Side-chain replacements in a minibinder against a DUF3592 protein

The target was a DUF3592 domain-containing protein from Flavobacteriaceae.

Target sequence: MDIKQIISFIKKYYWIAMIPVAIFAFISLEEEKKDIDQNKSITYGVVKRSRPIAKQFSKRHYDYDFYVDGQRFSGSSIGWLSDDIDQGNYYVVEYSIKNPEHSRMDFEIQYSPVVQTNELGKKDTTYIRASEMKMNIPEEYRSRIENLKIDAEMEN

Starting binder sequence: NKEEKEEEAIMALIMFLISLAQFLFVKYRYKKFRKDVEENGEKTREEKEADEGYKYLLKITLAFVIYMFYIFIIAVIKALQ

A model of the two together, with the target as the first chain:
């Protein structure tokens, strides 16, 4: 085959190269999911932004941050617009303890951080369901709790 | 040209074998995935999505094998003429 025949063959069949690329991409994503499932640990992360998905108006990409041993990690998960997912909201993040860059966020239940000083004088952060926070706290305290959310995330 | 037709038949055979290897690899990975899901019991949402992805990949790779086999058969017929 000379060079012109090779070029013509490539132009005719280059779309076929998409098949091994698709196989590789799918297998790599499944291995990432498997890594999370096999080495699962959980924490709480905060939604930083949302991005639209082409030709899908009921779902968005939600970018989030979370902390593992003081190191910040980022991830992205798809969520439904009907779930009222907003910037600054906290949700559960499942991640691989072996590789925290592999993660996913679960938007089922929103959480709020609560920072308390423990018996040793250290700040101790816990997460409670946002619905329980709202019911159990007088309205005048709610703005104060919201201001503490980011500090609690940074301490854990 | 008889030599060109024979070279095209050899190339088509190689492409068919590659397509078959890709299909068998996806089939192997799907069998392994199904075995793991059955051992763990009830499927999660992620496992249902992965199952659909494997089925889609199996359909595409099988269609590609059939297409490459058809191309190979045509190339052999032309080389024998």
């Amino acid at each position: 085959m000379d060079i012109k025949q090779i070029i013509s063959f490539i132009k005719k069949y280059y779309w076929i190269a998409m098949i091994p690329v698709a196989i590789f991409a799918f297998i790599s994503l499944e291995e990432e999911k498997k890594d999370i499932d096999q080495n699962k640990s959980i924490t709480y992360g905060v939604v930083k932004r949302s991005r639209p998905i082409a030709k899908q108006f009921s779902k968005r990409h939600y970018d989030y941050d979370f902390y593992v041993d003081g190191q910040r990690f980022s991830g992205s998960s798809i969520g439904w617009l009907s779930d009222d997912i907003d910037q600054g909201n906290y949700y559960v993040v499942e991640y691989s303890i072996k590789n925290p860059e592999h993660s996913r966020m679960d938007f089922e239940i929103q959480y709020s951080p609560v920072v308390q000083t423990n018996e040793l004088g250290k700040k101790d952060t816990t997460y409670i369901r946002a619905s329980e926070m709202k019911m159990n706290i007088p309205e005048e305290y709610r703005s104060r709790i919201e201001n503490l959310k980011i500090d609690a995330e940074m301490e854990n | 040209n008889k030599e060109e037709k024979e070279e095209e038949a050899i190339m088509a055979l190689i492409m068919f074998l590659i397509s078959l290897a890709q299909f068998l690899f996806v089939k192997y990975r799907y069998k392994k995935f199904r075995k793991d899901v059955e051992e763990n019991g009830e499927k999660t949402r992620e496992e249902k999505e992965a199952d659909e992805g494997y089925k889609y990949l199996l359909k595409i790779t099988l269609a590609f094998v059939i297409y490459m086999f058809y191309i190979f058969i045509i190339a052999v017929i032309k080389a024998l003429q």

All structures and outcomes came from computation, and none was measured by experiment.

Due to the replacement of G by V at position 53, in the binder's second helix, the predicted interaction was undermined. Neither version could be placed reliably on the target, so no contact explained the loss. The starting design remained the incumbent, the best so far and the basis for the next design.

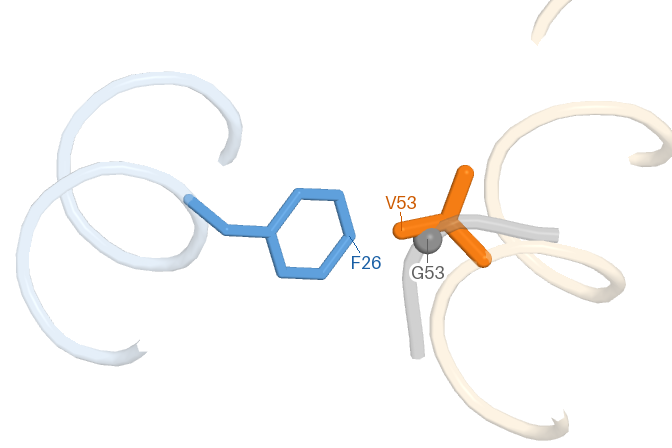
G to V at position 53 is shown with target F26, with the old side chain gray, the new one orange and target residues blue. In every panel, a dashed line is a polar contact in that particular model; the text follows the consensus of the predictions, so the two can differ.

Introducing E to Q at position 46, in the same helix, lowered predicted binding. The replacement removed a negative charge, but the binding geometry stayed uncertain, and the design was set aside.

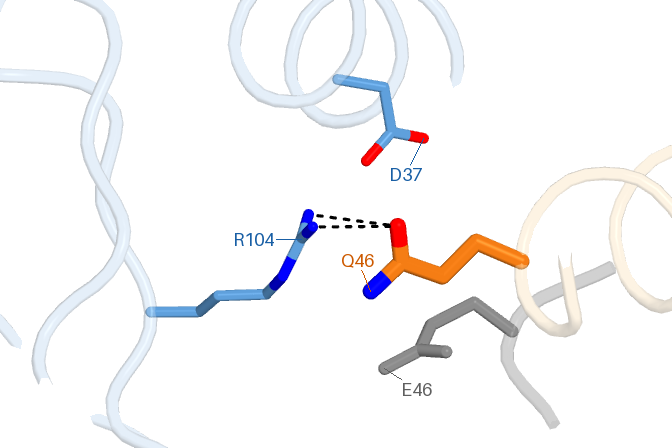
E to Q at position 46 is shown with target D37 and R104.

With Y to R at position 54, modeled binding weakened. An aromatic ring in the second helix gave way to a flexible cation, again without a dependable complex to interpret. The binder kept Y54.

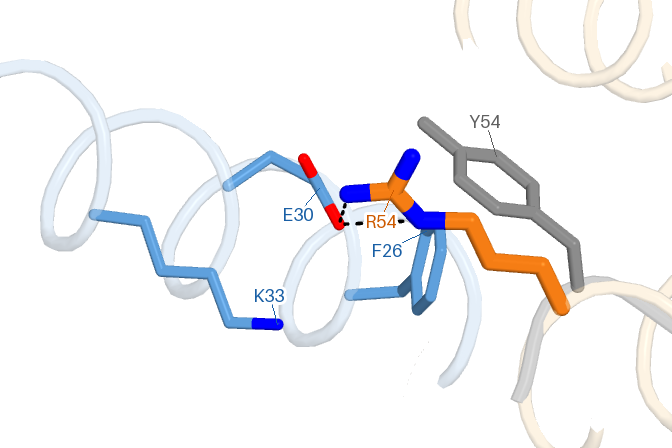
Y to R at position 54 is shown with target F26, E30 and K33, with the old binder superposed on the new pose.

When A to F at position 50 was modeled, the complex was greatly stabilized. The binder now had a well-defined placement, with the new ring on its second helix lying against target F26, L29, E30 and K33. A phenyl group can cover both hydrophobic residues and the hydrocarbon stems of charged ones, which probably supplied an anchor that a methyl group could not. This design became the incumbent.

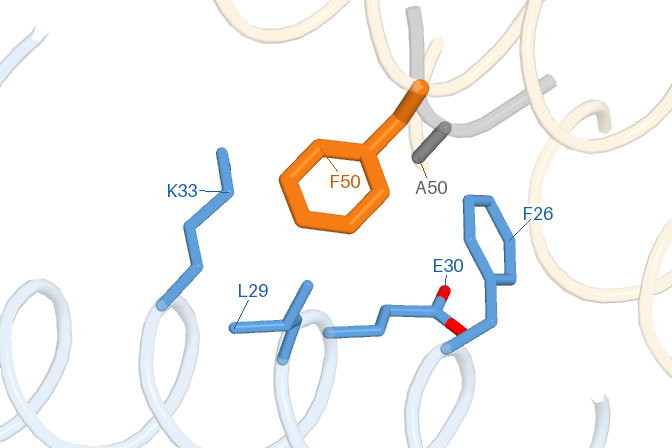
A to F at position 50 is shown with target F26, L29, E30 and K33.

Against the incumbent, the design combining E to T at position 7, E to Q at position 47 and Y to L at position 54 lost heavily on predicted affinity. Binder E7, in the first helix, had made no lasting contact, and E47 had only grazed target K33. Binder Y54, however, had rested on target F26, I27 and E30 and hydrogen-bonded to E30. The new design had no reliable placement. Loss of the ring and its hydroxyl was the likeliest cause, although it was not isolated.

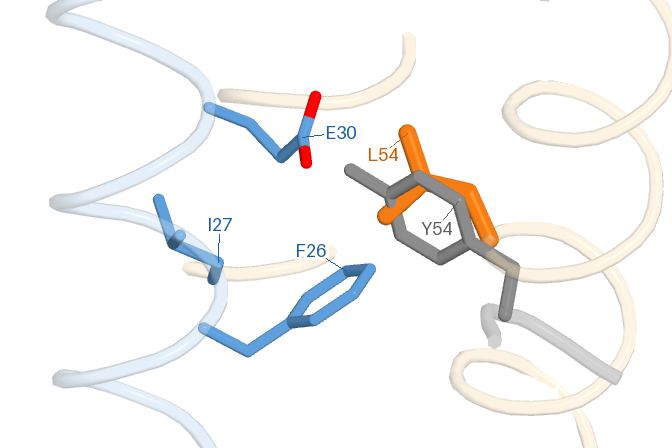
Y to L at position 54 is shown with target F26, I27 and E30.

After D to E at position 36, in the first helix, the predicted interaction was essentially undisturbed. Both acids formed a salt bridge with target K34, so they appeared interchangeable, although the longer one also approached the like charge of target E30. The binder kept D36.

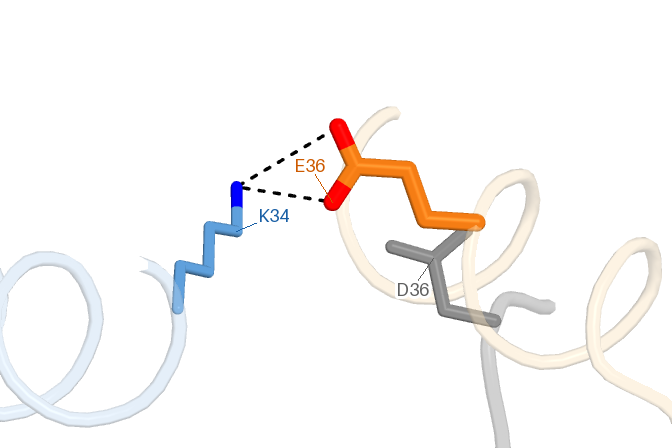
D to E at position 36 is shown with target K34.

Introducing D to E at position 36, F to E at position 50 and Y to M at position 54 sharply lowered predicted binding. The binder lost its defined placement along with both rings that had met target F26 and E30. Since the replacement at position 36 had been neutral alone, suspicion fell on the other two, particularly the carboxylate directed at a partly hydrophobic patch beside acidic target E30.

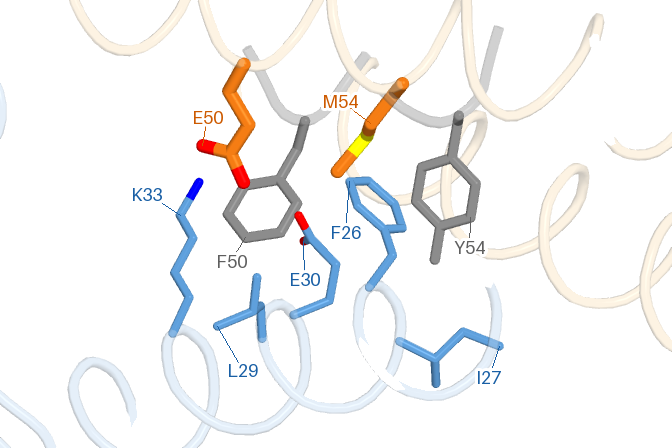
F to E at position 50 and Y to M at position 54 are shown with target F26, I27, L29, E30 and K33.

With E to D at position 47, computed binding improved. Where glutamate had merely brushed target K33, aspartate formed a salt bridge with it, despite lying near acidic target D37. Binder E46 also gained contact with target R104. The shorter side chain probably held its charge in a better position for pairing. This design became the incumbent, carrying D47 and F50.

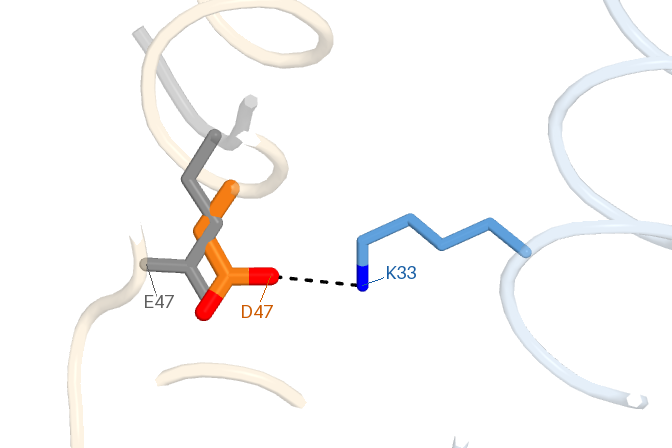
E to D at position 47 is shown with target K33.

When L to K at position 57 was modeled, the complex was severely destabilized. The leucine, on the second helix, had nestled against target I23 and F26, whereas the lysine design found no trustworthy placement. The cost of burying a charge against these nonpolar residues was a plausible reason.

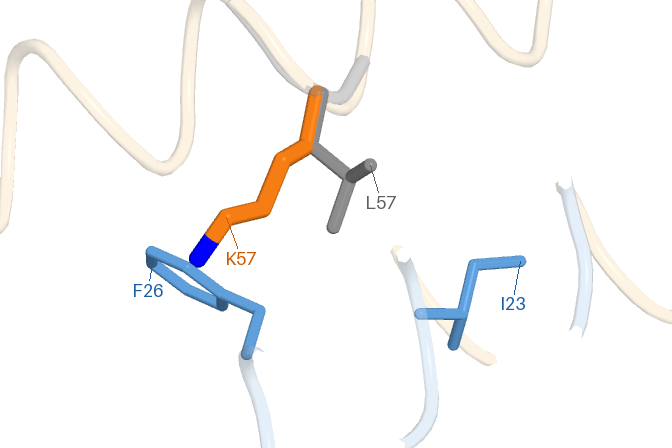
L to K at position 57 is shown with target I23 and F26, with the variant superposed on the earlier design's pose.

Against the incumbent, the design with Q to L at position 22, R to V at position 45 and F to I at position 50 fell far behind on predicted affinity. Binder position 22 still touched target P20 and I23, and position 45 had no persistent contact before or after. Binder I50 reached target E30 and K33 but no longer F26 or L29. This suggested that hydrophobicity without the ring's reach was insufficient, though the other replacements may have contributed.

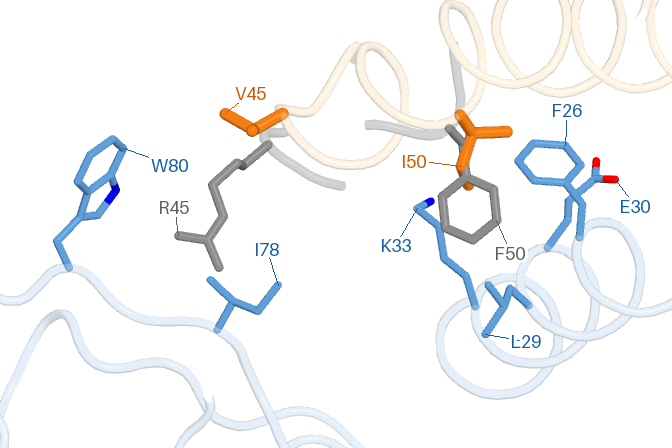
F to I at position 50 and R to V at position 45 are shown with target F26, L29, E30, K33, I78 and W80.

Following I to Q at position 71, late in the second helix, the computed interaction was little changed. The isoleucine had lacked a steady partner, and the glutamine only skimmed target K12. New contacts elsewhere, from binder E7 to target Q5 and from binder M15 and M68 to target Y13, brought no net advantage. The incumbent stood.

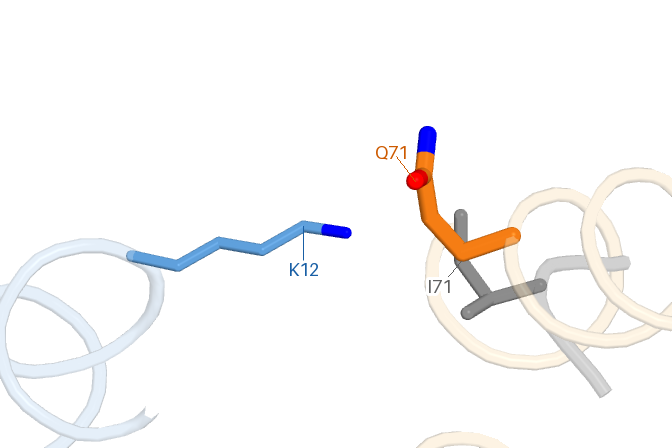
I to Q at position 71 is shown with target K12.

Introducing F to T at position 64 left predicted binding intact. The ring had lain against target I16 and I19, while threonine met target W15 and I19. Contacts shifted elsewhere too, with binder D36 pairing with target K34 and binder L57 leaving target I23. This second-helix ring seemed dispensable, but the replacement was not adopted from this design.

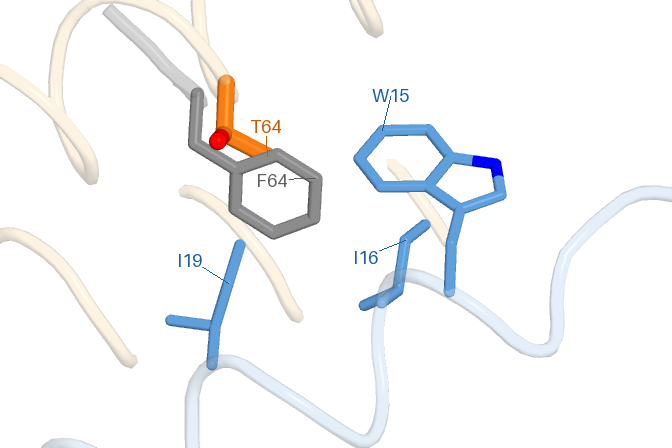
F to T at position 64 is shown with target W15, I16 and I19.

With M to L at position 11, R to S at position 45 and F to A at position 50, modeled binding weakened greatly. Binder L11 kept target F9 but lost target M1, and position 45 remained unengaged. Binder A50 made only glancing contact with target F26, E30 and K33, and the salt bridges from binder R29 to target E30 and binder E46 to target R104 disappeared. The result fitted an anchoring role for F50, without isolating it.

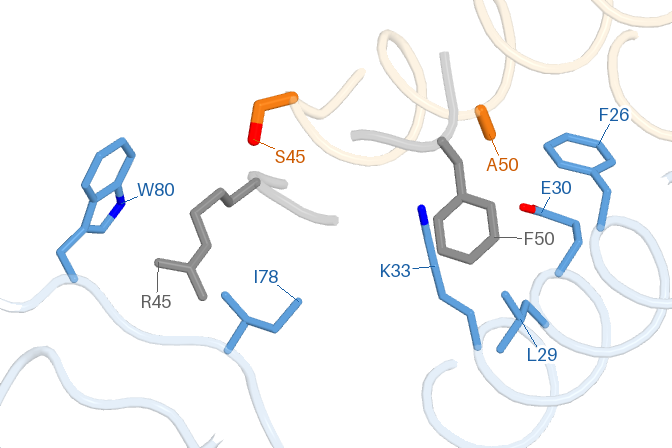
F to A at position 50 and R to S at position 45 are shown with target F26, L29, E30, K33, I78 and W80.

When F to S at position 64 was modeled, the stability of the complex was largely unaffected. Serine touched target W15 instead of I16 and I19. Binder Q22 and L57 lost contact with target I23, but Q22 reached target I19, and binder M15 and D36 engaged target Y13 and K34, respectively. Gains and losses may have balanced, and the incumbent was retained.

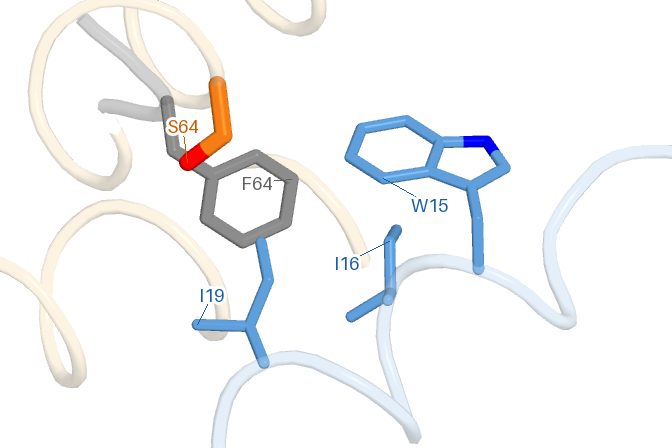
F to S at position 64 is shown with target W15, I16 and I19.

Against the incumbent, the design joining N to K at position 40, E to N at position 46 and F to T at position 64 won on predicted affinity. Binder E46 had leaned on target K33 and R104, forming a salt bridge with the latter; N46 still touched R104 and hydrogen-bonded to K33. Binder T64 retained target I19, while binder K40, at a previously unengaged position, came near the like charge of target K33. Elsewhere, binder R45 gained a salt bridge with target D83, and binder M68 settled against target Y13 and I16. The benefit may have come from this wider adjustment and could not be assigned to one replacement. All three passed into the new incumbent.

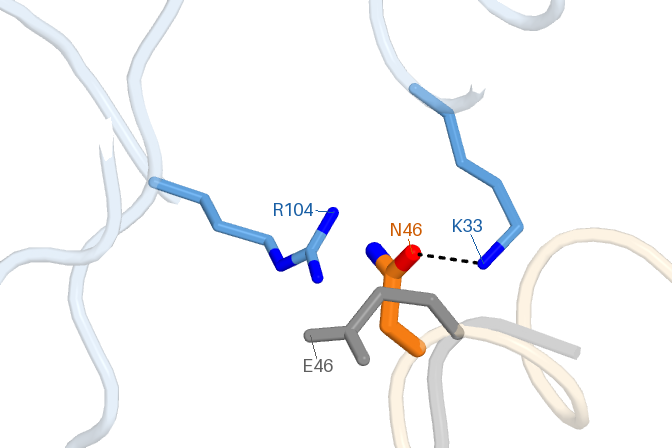
E to N at position 46 is shown with target K33 and R104.

With I to Q at position 71 applied to this incumbent, the predicted interaction stayed about as strong. A faint contact with target Y13 gave way to a hydrogen bond with target K12, which perhaps offered little over bonding to water. The binder kept I71.

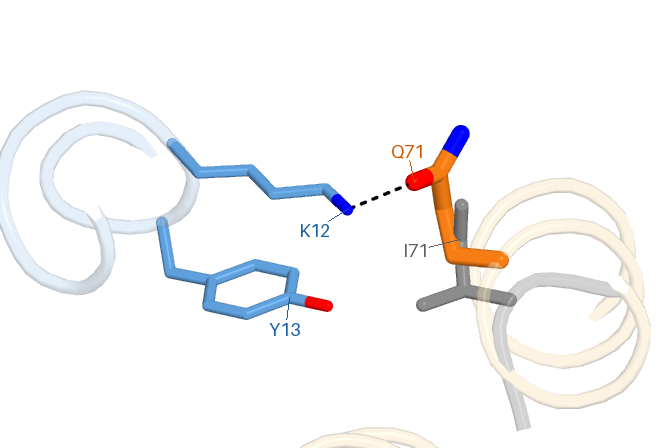
I to Q at position 71 is shown with target K12 and Y13.

The best design overall thus carried N to K at position 40, E to N at position 46, E to D at position 47, A to F at position 50 and F to T at position 64. Its interface was modeled with confidence, and its predicted binding far surpassed that of the start.

Final binder sequence: NKEEKEEEAIMALIMFLISLAQFLFVKYRYKKFRKDVEEKGEKTRNDKEFDEGYKYLLKITLATVIYMFYIFIIAVIKALQ

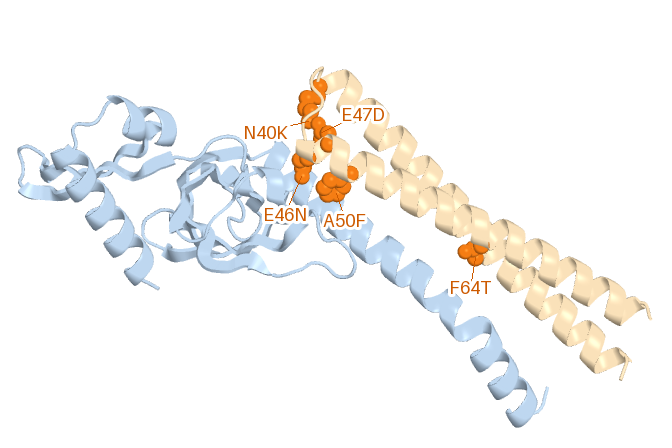
The whole final complex is shown with the target pale blue, the binder pale orange and the side chains that differ from the start as orange spheres.

The predictions favored, above all, a large aromatic side chain at binder position 50, spanning target F26, L29, E30 and K33. Along the same helical face, they favored tyrosine at position 54, meeting target F26 and hydrogen-bonding to E30, and nonpolar leucine at position 57 against target I23 and F26. In the best model the first helix extended this surface, with binder Q22, F25 and V26 around target I23 and binder R29 paired with target E30 and E31.

Beside this core, the predictions preferred a short acid at binder position 47 to pair with target K33. Binder K40, N46 and T64 were favorable as a set, although glutamine at position 46 had fared worse in the starting design. Position 64 tolerated small polar residues, position 36 either acid, and position 71 glutamine. The designs to avoid, by these predictions, were those that gave up the ring at position 50 or 54, or placed a positive charge at position 57.